# Designing a minibinder for a Nitratireductor lipocalin-like protein

The target is a lipocalin-like domain-containing protein from Nitratireductor sp.

Target sequence: MRPFAAIAIAVLGLGMSVSPASAAGDDPFETIRGKWRGSGTMSFTDGTKQRIACSSQYTGSASQLGLVIACKSSISEITLSARLSANGGNLLGTWEEKTYKAIGSVSGKATENKIRFYIGGYVLGTMTVNYNKSRQQVVISTKGIPLKDLTIAMKRQ

Starting binder: DEKIKKLKEKVEKYLKENGYKILFVMVMSKEVFFRVLDKDGELFDVLVPIDKPKFKMEPVKEE

A model of the two together, with the target as the first chain:
Amino acid sequence: MRPFAAIAIAVLGLGMSVSPASAAGDDPFETIRGKWRGSGTMSFTDGTKQRIACSSQYTGSASQLGLVIACKSSISEITLSARLSANGGNLLGTWEEKTYKAIGSVSGKATENKIRFYIGGYVLGTMTVNYNKSRQQVVISTKGIPLKDLTIAMKRQ
Amino acid sequence: DEKIKKLKEKVEKYLKENGYKILFVMVMSKEVFFRVLDKDGELFDVLVPIDKPKFKMEPVKEE
């Protein structure tokens, strides 16, 4: 005589997975993608200011952000690039300055019309981008170098 | 602007010839700022007055 131990417990659970709400919707970079042109002001810790002309381009997908920012004055030309992975509005990646080939880390947060970057490596700072379909404002703040801030206003090209 | 460009190039040449890697350069009204690495990976800041182009190197001590 064989004992059967049949455990047939059908647990009908109505388990609804609720994913955390995305801070920036399905494609947080849709509105910023493309080319931008404008100008800005560098403010230095010694109280002086300089005007610069800038352009930027944002590329990629909902899960990856590429950006290039190029700025020019009468005495220098600076090109910064970055590639970041995006997950639920959280950004992680690297940046490079093309003139001196300096590299560093970058992280950030993306919301509906705002991206905030945290810059690491040999220069520490933040970059805040506020934008809509036609306008972009970039504010860069740094620590431990003579730059106080950099404010750039751009229009879609 | 030509004076500042030539000063920047002269200081860059000096720093590279002495084994420093230039990471960041910033031109201010009276000075040019450089952040550099030495061969051991230590950070230094160099501040070069435009009108009297003799400079000091100081280690970066923060963070």
């Amino acid at each position: 005589m064989r004992p059967f131990a049949a455990i047939a417990i059908a647990v009908l659970g109505l388990g609804m997975s609720v994913s955390p709400a995305s801070a920036a919707g399905d494609d947080p970079f849709e509105t910023i993608r493309g080319k931008w042109r404008g100008s800005g002001t560098m403010s230095f810790t010694d109280g002086t200011k300089q005007r610069i002309a800038c352009s930027s381009q944002y590329t990629g997908s909902a899960s990856q952000l590429g950006l290039v920012i190029a700025c020019k004055s009468s005495i220098s030309e600076i090109t910064l690039s970055a590639r970041l992975s995006a997950n639920g509005g959280n950004l992680l990646g690297t940046w490079e300055e093309k003139t001196y080939k300096a590299i560093g880390s970058v992280s950030g947060k993306a919301t509906e019309n705002k991206i905030r970057f945290y810059i690491g490596g040999y220069v520490l700072g933040t970059m805040t981008v506020n934008y809509n379909k036609s306008r972009q404002q970039v504010v860069i703040s740094t620590k431990g170098i003579p730059l106080k801030d950099l404010t750039i206003a751009m229009k879609r090209q | 602007d030509e004076k500042i460009k030539k000063l920047k190039e002269k200081v860059e040449k000096y720093l590279k010839e002495n084994g420093y890697k230039i990471l960041f350069v910033m031109v201010m009204s009276k000075e040019v700022f450089f952040r550099v690495l030495d061969k051991d990976g230590e950070l230094f800041d160099v501040l070069v007055p435009i009108d009297k182009p003799k400079f000091k190197m100081e280690p970066v001590k923060e963070e």

All structures and binding changes here are computational predictions, not experimental observations.

## The strands facing target Y122

Design 1. What does E9K/L23I do to the starting binder, our first incumbent (the best design so far)? Binder E9, in the first helix, has no steady target contact, while L23, in the first strand, rests against target A102 and Y122.

Result: Predicted affinity is essentially unchanged, and the incumbent stays. K9 also finds no steady partner, and I23 keeps only Y122, suggesting that the A102 contact is dispensable.

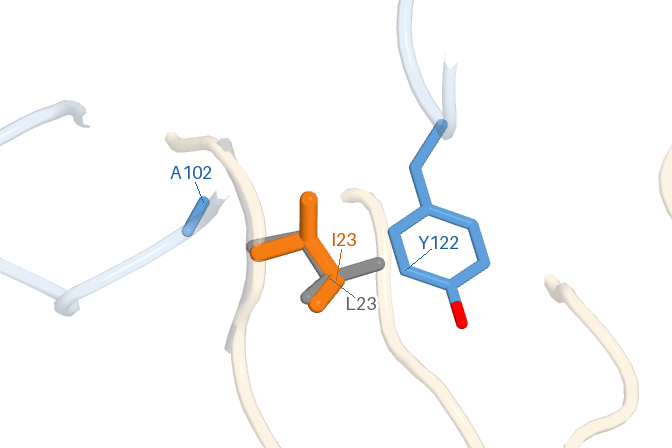
L23I beside target A102 and Y122, with the old side chain gray, the new one orange and target residues blue. In every panel, a dashed line is a polar contact in that particular model; the text counts only contacts that most of the models share.

Design 2. How does L23Y fare, placing an aromatic ring where the leucine meets target A102 and Y122?

Result: The substitution is predicted to be harmless but no improvement, and is not kept. Y23 retains both contacts, reaches target W95 and V123, and hydrogen-bonds to the backbone of I103 and Y122. Stripping water from these polar groups may cost as much as the new bonds return.

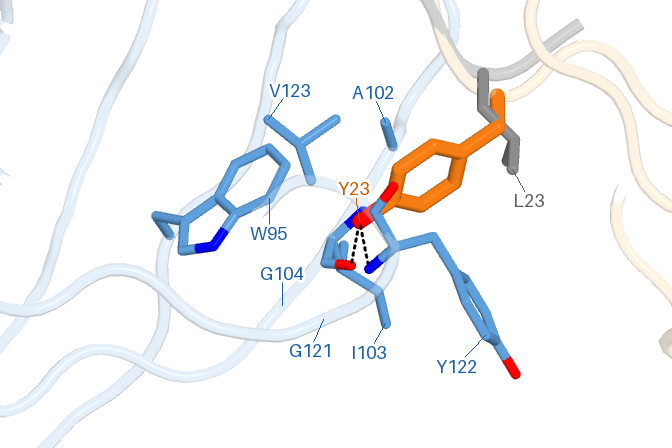
L23Y among target residues including W95, A102, I103, Y122 and V123.

Design 3. What follows from F33V/R35L in the binder's second strand? F33 lies against target I145 and P146, and R35 hydrogen-bonds to the backbone of target Y122 and G144.

Result: Predicted affinity falls, and the pair is dropped. The model cannot place the binder with confidence, so the new contacts are unknown. Valine offers less nonpolar surface and leucine's side chain cannot hydrogen-bond; either could be responsible.

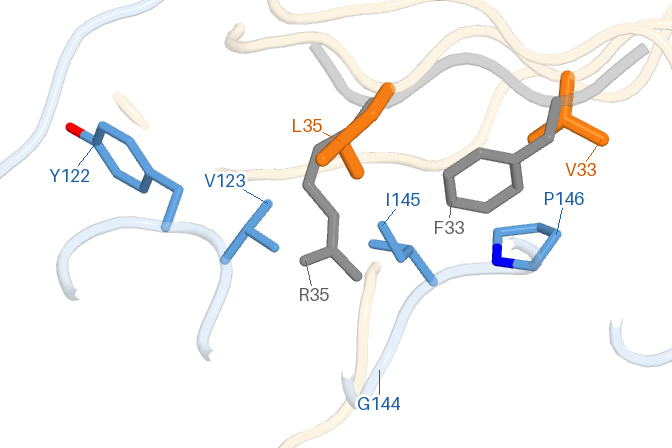
F33V/R35L near target Y122, G144, I145 and P146.

## Around target I75 and D46

Design 4. What is the effect of V27P in the first strand? Binder V27 touches target I75 and makes a backbone hydrogen bond to target Q50.

Result: There is a predicted gain, and this design becomes the incumbent. P27 preserves both interactions and adds target S76, while binder K5 now meets I75. The proline ring may fit this surface well while holding the backbone in a suitable shape.

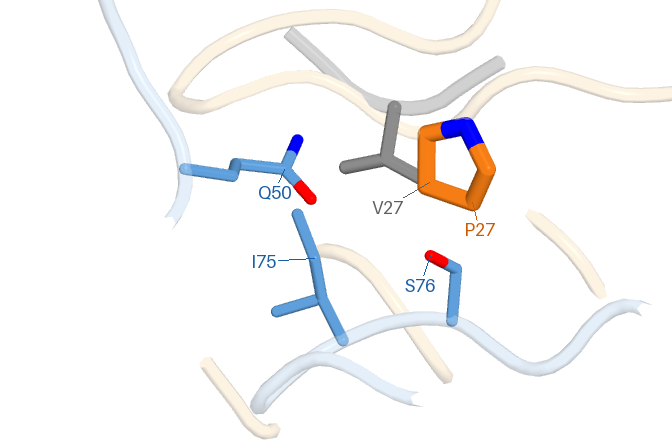
V27P with target Q50, I75 and S76.

Design 5. How does K5W/L23Y compare with the new incumbent? Binder K5, in the first helix, touches target I75 and hydrogen-bonds to the backbone of target S74; L23 contacts target A102 and Y122.

Result: The pair is computed to be unfavorable and is discarded. W5 still meets I75 but loses the hydrogen bond, Y23 repeats its earlier contacts, and binder K8 gains a hydrogen bond to target Y100. Since L23Y alone is neutral in the starting binder, K5W is the likelier cause, though it is not tested separately.

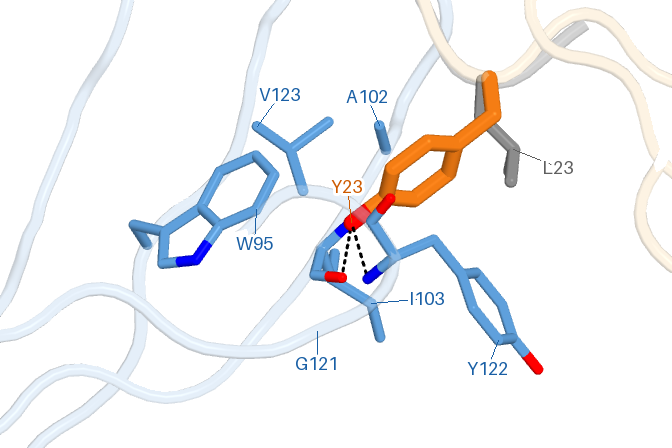
L23Y with target W95, A102, I103, G121, Y122 and V123.

Design 6. What happens with P27R, which puts a long, charged side chain where the proline meets target I75 and S76?

Result: The predicted effect is negative, so proline stays. R27 keeps I75 and the backbone bond to target Q50 but loses S76. Binder I4 and K5 also lose I75, and binder F24 loses target V123, suggesting that arginine disturbs the fit well beyond its own position.

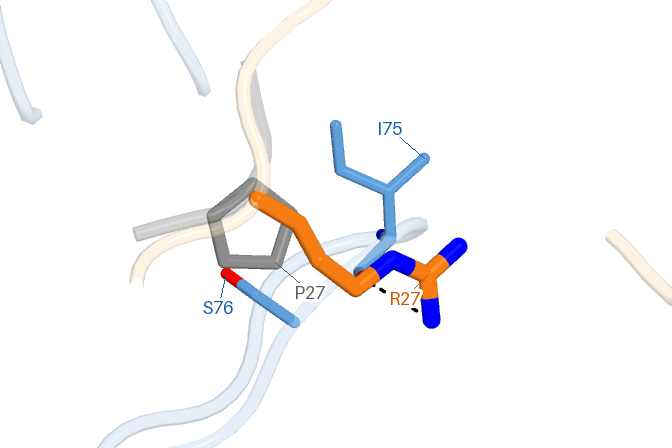
P27R next to target I75 and S76.

Design 7. Binder E31, in the second strand, sits near the like charge of target D46. What does shortening it through E31D do?

Result: Predicted affinity holds level, and the incumbent stands. D31 is still a negative charge close to D46, so any repulsion presumably persists.

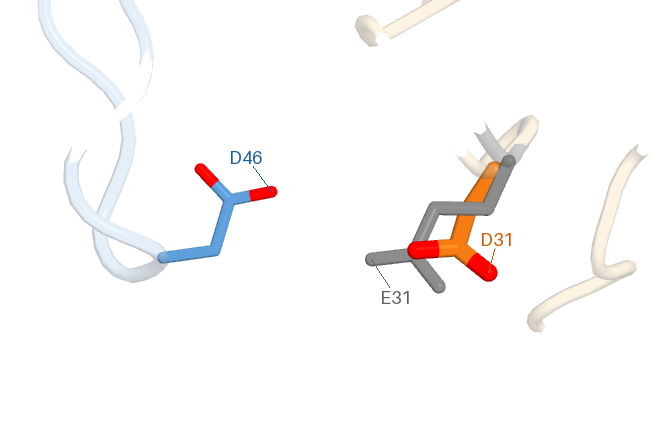
E31D and target D46.

Design 8. How does P27L behave, offering a flexible nonpolar side chain to the proline's partners, target I75 and S76?

Result: The substitution is computed to be neutral and is not adopted. L27 keeps I75 and the backbone bond to target Q50, but not S76. Neither the ring nor the S76 contact therefore seems essential. Nonpolar character may explain why leucine does better than arginine, but the contacts do not explain why it matches proline when valine falls short.

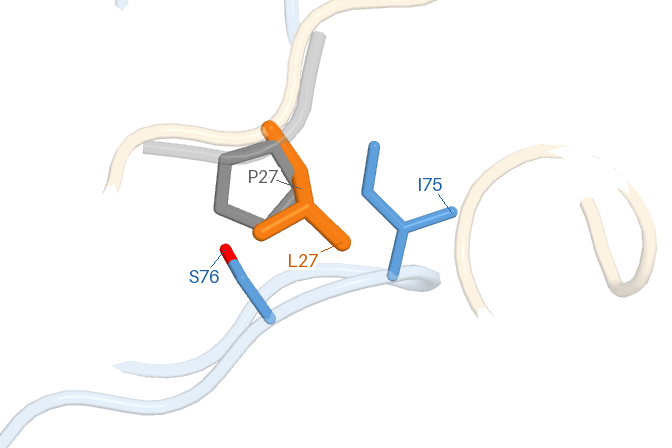
P27L beside target I75 and S76.

## The surface around target I145 and P146

Design 9. What comes of F33Y/R35L? It adds a hydroxyl to the binder ring lying on target I145 and P146, and replaces the arginine bonded to the backbone of target Y122 and G144.

Result: The predicted loss is large, with no reliable bound structure, and the incumbent remains. Keeping an aromatic ring is not enough in this pair. R35L is shared with design 3, which suggests that the arginine matters, but the hydroxyl could also be poorly accommodated.

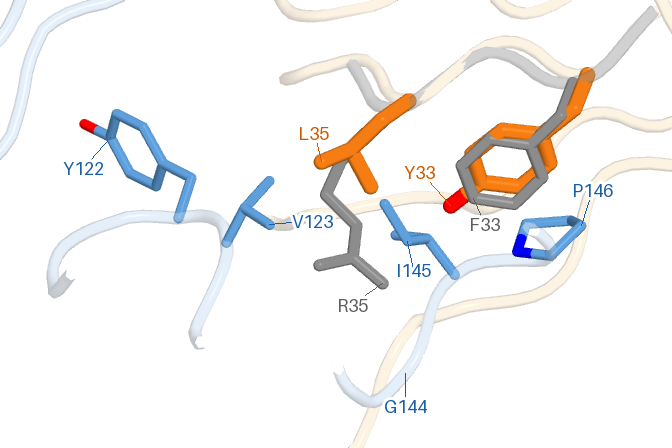
F33Y/R35L with target Y122, V123, G144, I145 and P146.

Design 10. Where does I22P/M26L lead? Both positions are in the binder's first strand, with I22 against target Y100 and M26 against target F44, P146 and L147.

Result: Predicted affinity rises, and both substitutions enter the incumbent. P22 and L26 touch the same residues as their predecessors, so the contacts do not explain the gain. Both are less flexible, which could lower the cost of ordering the binder, but neither can be credited alone.

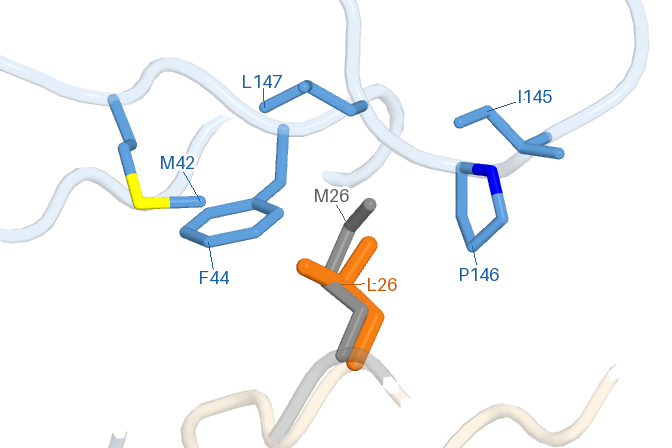
M26L amid target M42, F44, I145, P146 and L147.

Design 11. What does F33G do by removing the binder side chain that covers target I145 and P146?

Result: Predicted affinity falls sharply, the binder's placement becomes uncertain, and F33 is retained. This single substitution shows that the position matters in the model. Glycine probably leaves the nonpolar patch uncovered and may also loosen the binder's strand.

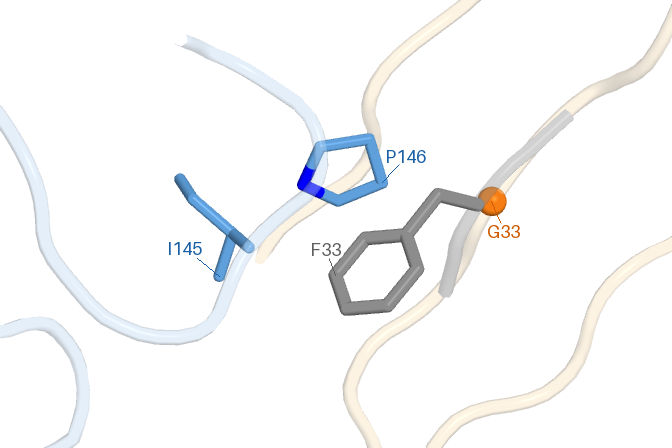
F33G opposite target I145 and P146.

Design 12. How does L23F/F33M fare? Binder L23 contacts target A102 and Y122, and F33 contacts target I145 and P146.

Result: The pair is predicted to be very harmful and is rejected, again without a trustworthy bound structure. Position 23 tolerates tyrosine in design 2, so suspicion falls on methionine as a poor substitute for the flat ring at 33. A contribution from L23F cannot be excluded.

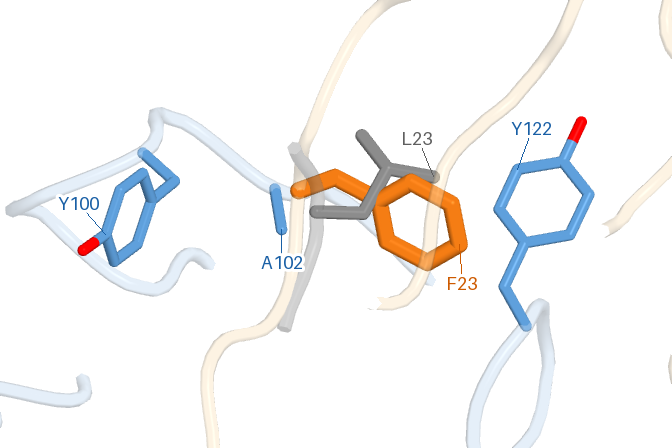
L23F near target Y100, A102 and Y122.

## The edge by target Y100 and Y122

Design 13. What is the effect of E9K/K21R? Binder E9 lacks a steady partner, and K21, in the first strand, only grazes target Y100.

Result: There is no clear predicted gain or loss, so the incumbent stays. K9 remains unengaged, while R21 hydrogen-bonds to the backbone of target K101. A bond at the margin of the interface may do little more than replace one to water.

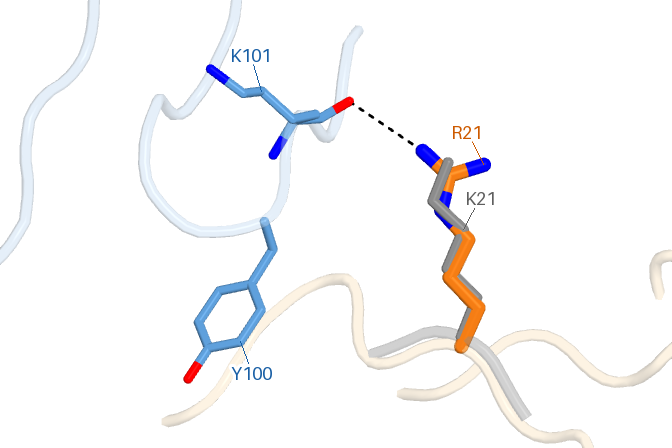
K21R with target Y100 and K101.

Design 14. Binder L43, in the third strand, leans on target Y122. What changes with L43M?

Result: The predicted effect is negligible, and leucine stays. M43 makes the same contact, suggesting that either nonpolar side chain serves here.

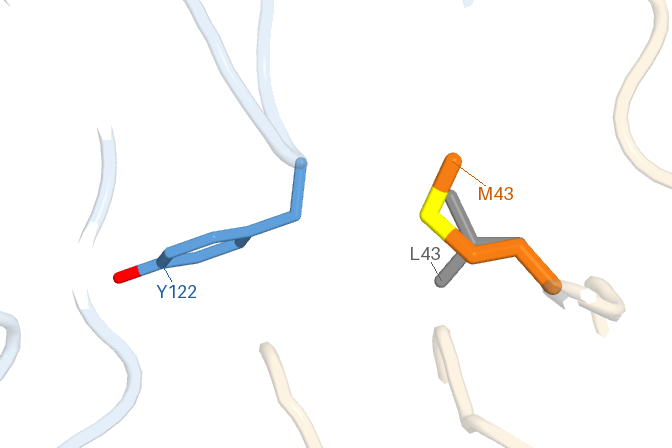
L43M against target Y122.

Design 15. What does L23I/I50A do? Binder L23 meets target A102 and Y122, whereas I50 sits in a loop with no steady target contact.

Result: The pair is computed to be neutral and is not carried forward. I23 gives up A102, binder L37 picks up a contact with Y122, and A50 stays out of the interface. Y122 apparently can be covered in several comparable ways.

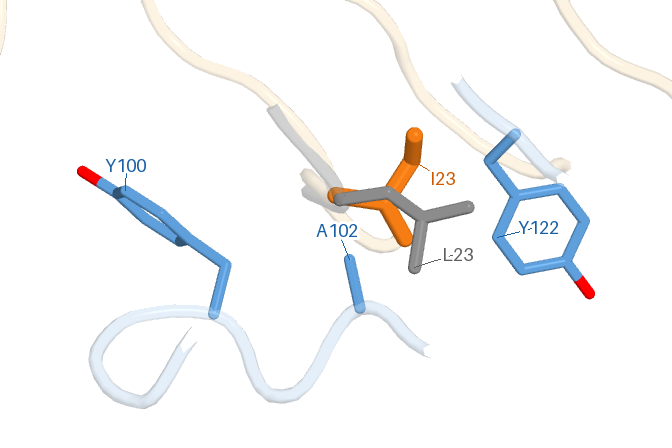
L23I by target Y100, A102 and Y122.

Design 16. What happens when K21R/L23I alters both the lysine brushing target Y100 and the leucine touching target A102 and Y122?

Result: Predicted affinity barely moves, leaving the incumbent in place. I23 keeps only Y122, which binder L37 again joins. R21 merely skims target Y100 and K101, so its hydrogen bond in design 13 appears not to be dependable.

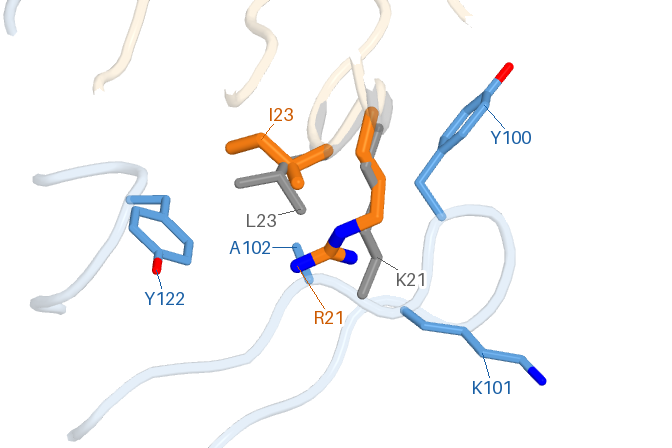
K21R/L23I with target Y100, K101, A102 and Y122.

## The loop beside target D46 and T48

Design 17. How does S29P/E31K compare? Binder S29, in the loop between the first two strands, has only slight contact with target T48, and E31 lies near the negatively charged target D46.

Result: The predicted effect is positive, and this design takes over as the incumbent. P29 nestles against target F44 and T48, and K31 lies against D46 in a salt bridge, although binder P27 loses its backbone bond to target Q50. A firmer loop and the relief of charge repulsion are both plausible causes, and this design cannot separate them.

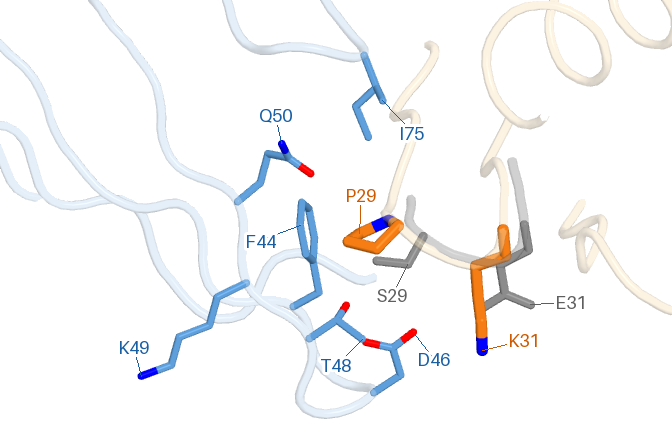
S29P/E31K with target residues including F44, D46, T48 and Q50.

Design 18. What follows from K30R/K31Q? Binder K30, in the same loop, lightly touches target T48, and K31 forms the salt bridge with target D46.

Result: Predicted affinity stays about the same, and the incumbent is kept. R30 contacts T48 and hydrogen-bonds to the backbone of D46, while Q31 touches and hydrogen-bonds to D46. Either a neutral polar partner is enough at 31, or R30 makes up for the lost salt bridge.

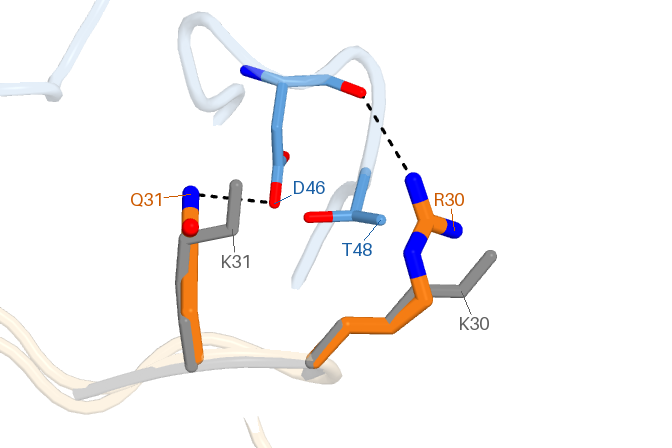
K30R/K31Q beside target D46 and T48.

## The whole interface

The best design overall is design 17, carrying I22P/M26L/V27P/S29P/E31K. Its predicted affinity is far higher than that of the starting binder, and its interface is modelled with confidence.

Final binder: DEKIKKLKEKVEKYLKENGYKPLFVLPMPKKVFFRVLDKDGELFDVLVPIDKPKFKMEPVKEE

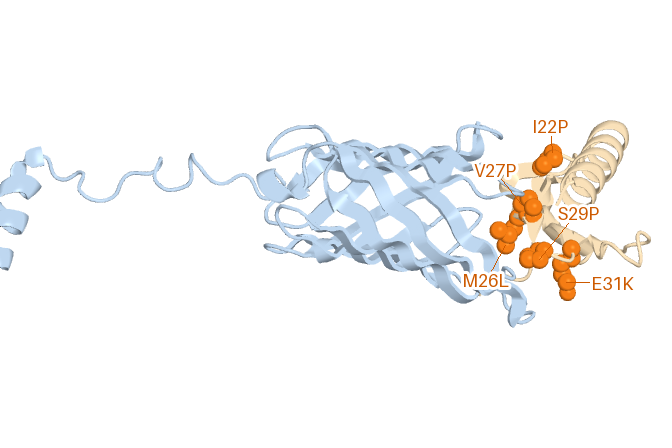
The final complex, with the target pale blue, the binder pale orange and side chains that differ from the start as orange spheres.

The predictions favor nonpolar coverage of target F44, I145, P146 and L147, supplied by binder F24, L26, M28, P29 and F33. Phenylalanine at 33 has the strongest support, since every design replacing it has a predicted loss. Binder R35, bonded to the backbone of target Y122 and G144, is also worth keeping, though it is never changed alone.

Against target I75, the predictions favor proline or leucine at binder position 27, with K5 nearby to hydrogen-bond to target S74. Beside target D46, they favor lysine at 31, or glutamine together with R30. Binder E12, P22 and V25 engage target Y100, and the prolines at 22 and 29 each arrive as half of a favorable pair. Around target Y122 there is latitude: leucine, isoleucine or tyrosine at binder 23, and leucine or methionine at 43.

The predictions argue against replacing F33 and against arginine at 27, and less directly against losing R35, tryptophan at 5 or an acidic residue facing target D46. They give little reason to add contacts at binder positions 21 and 23.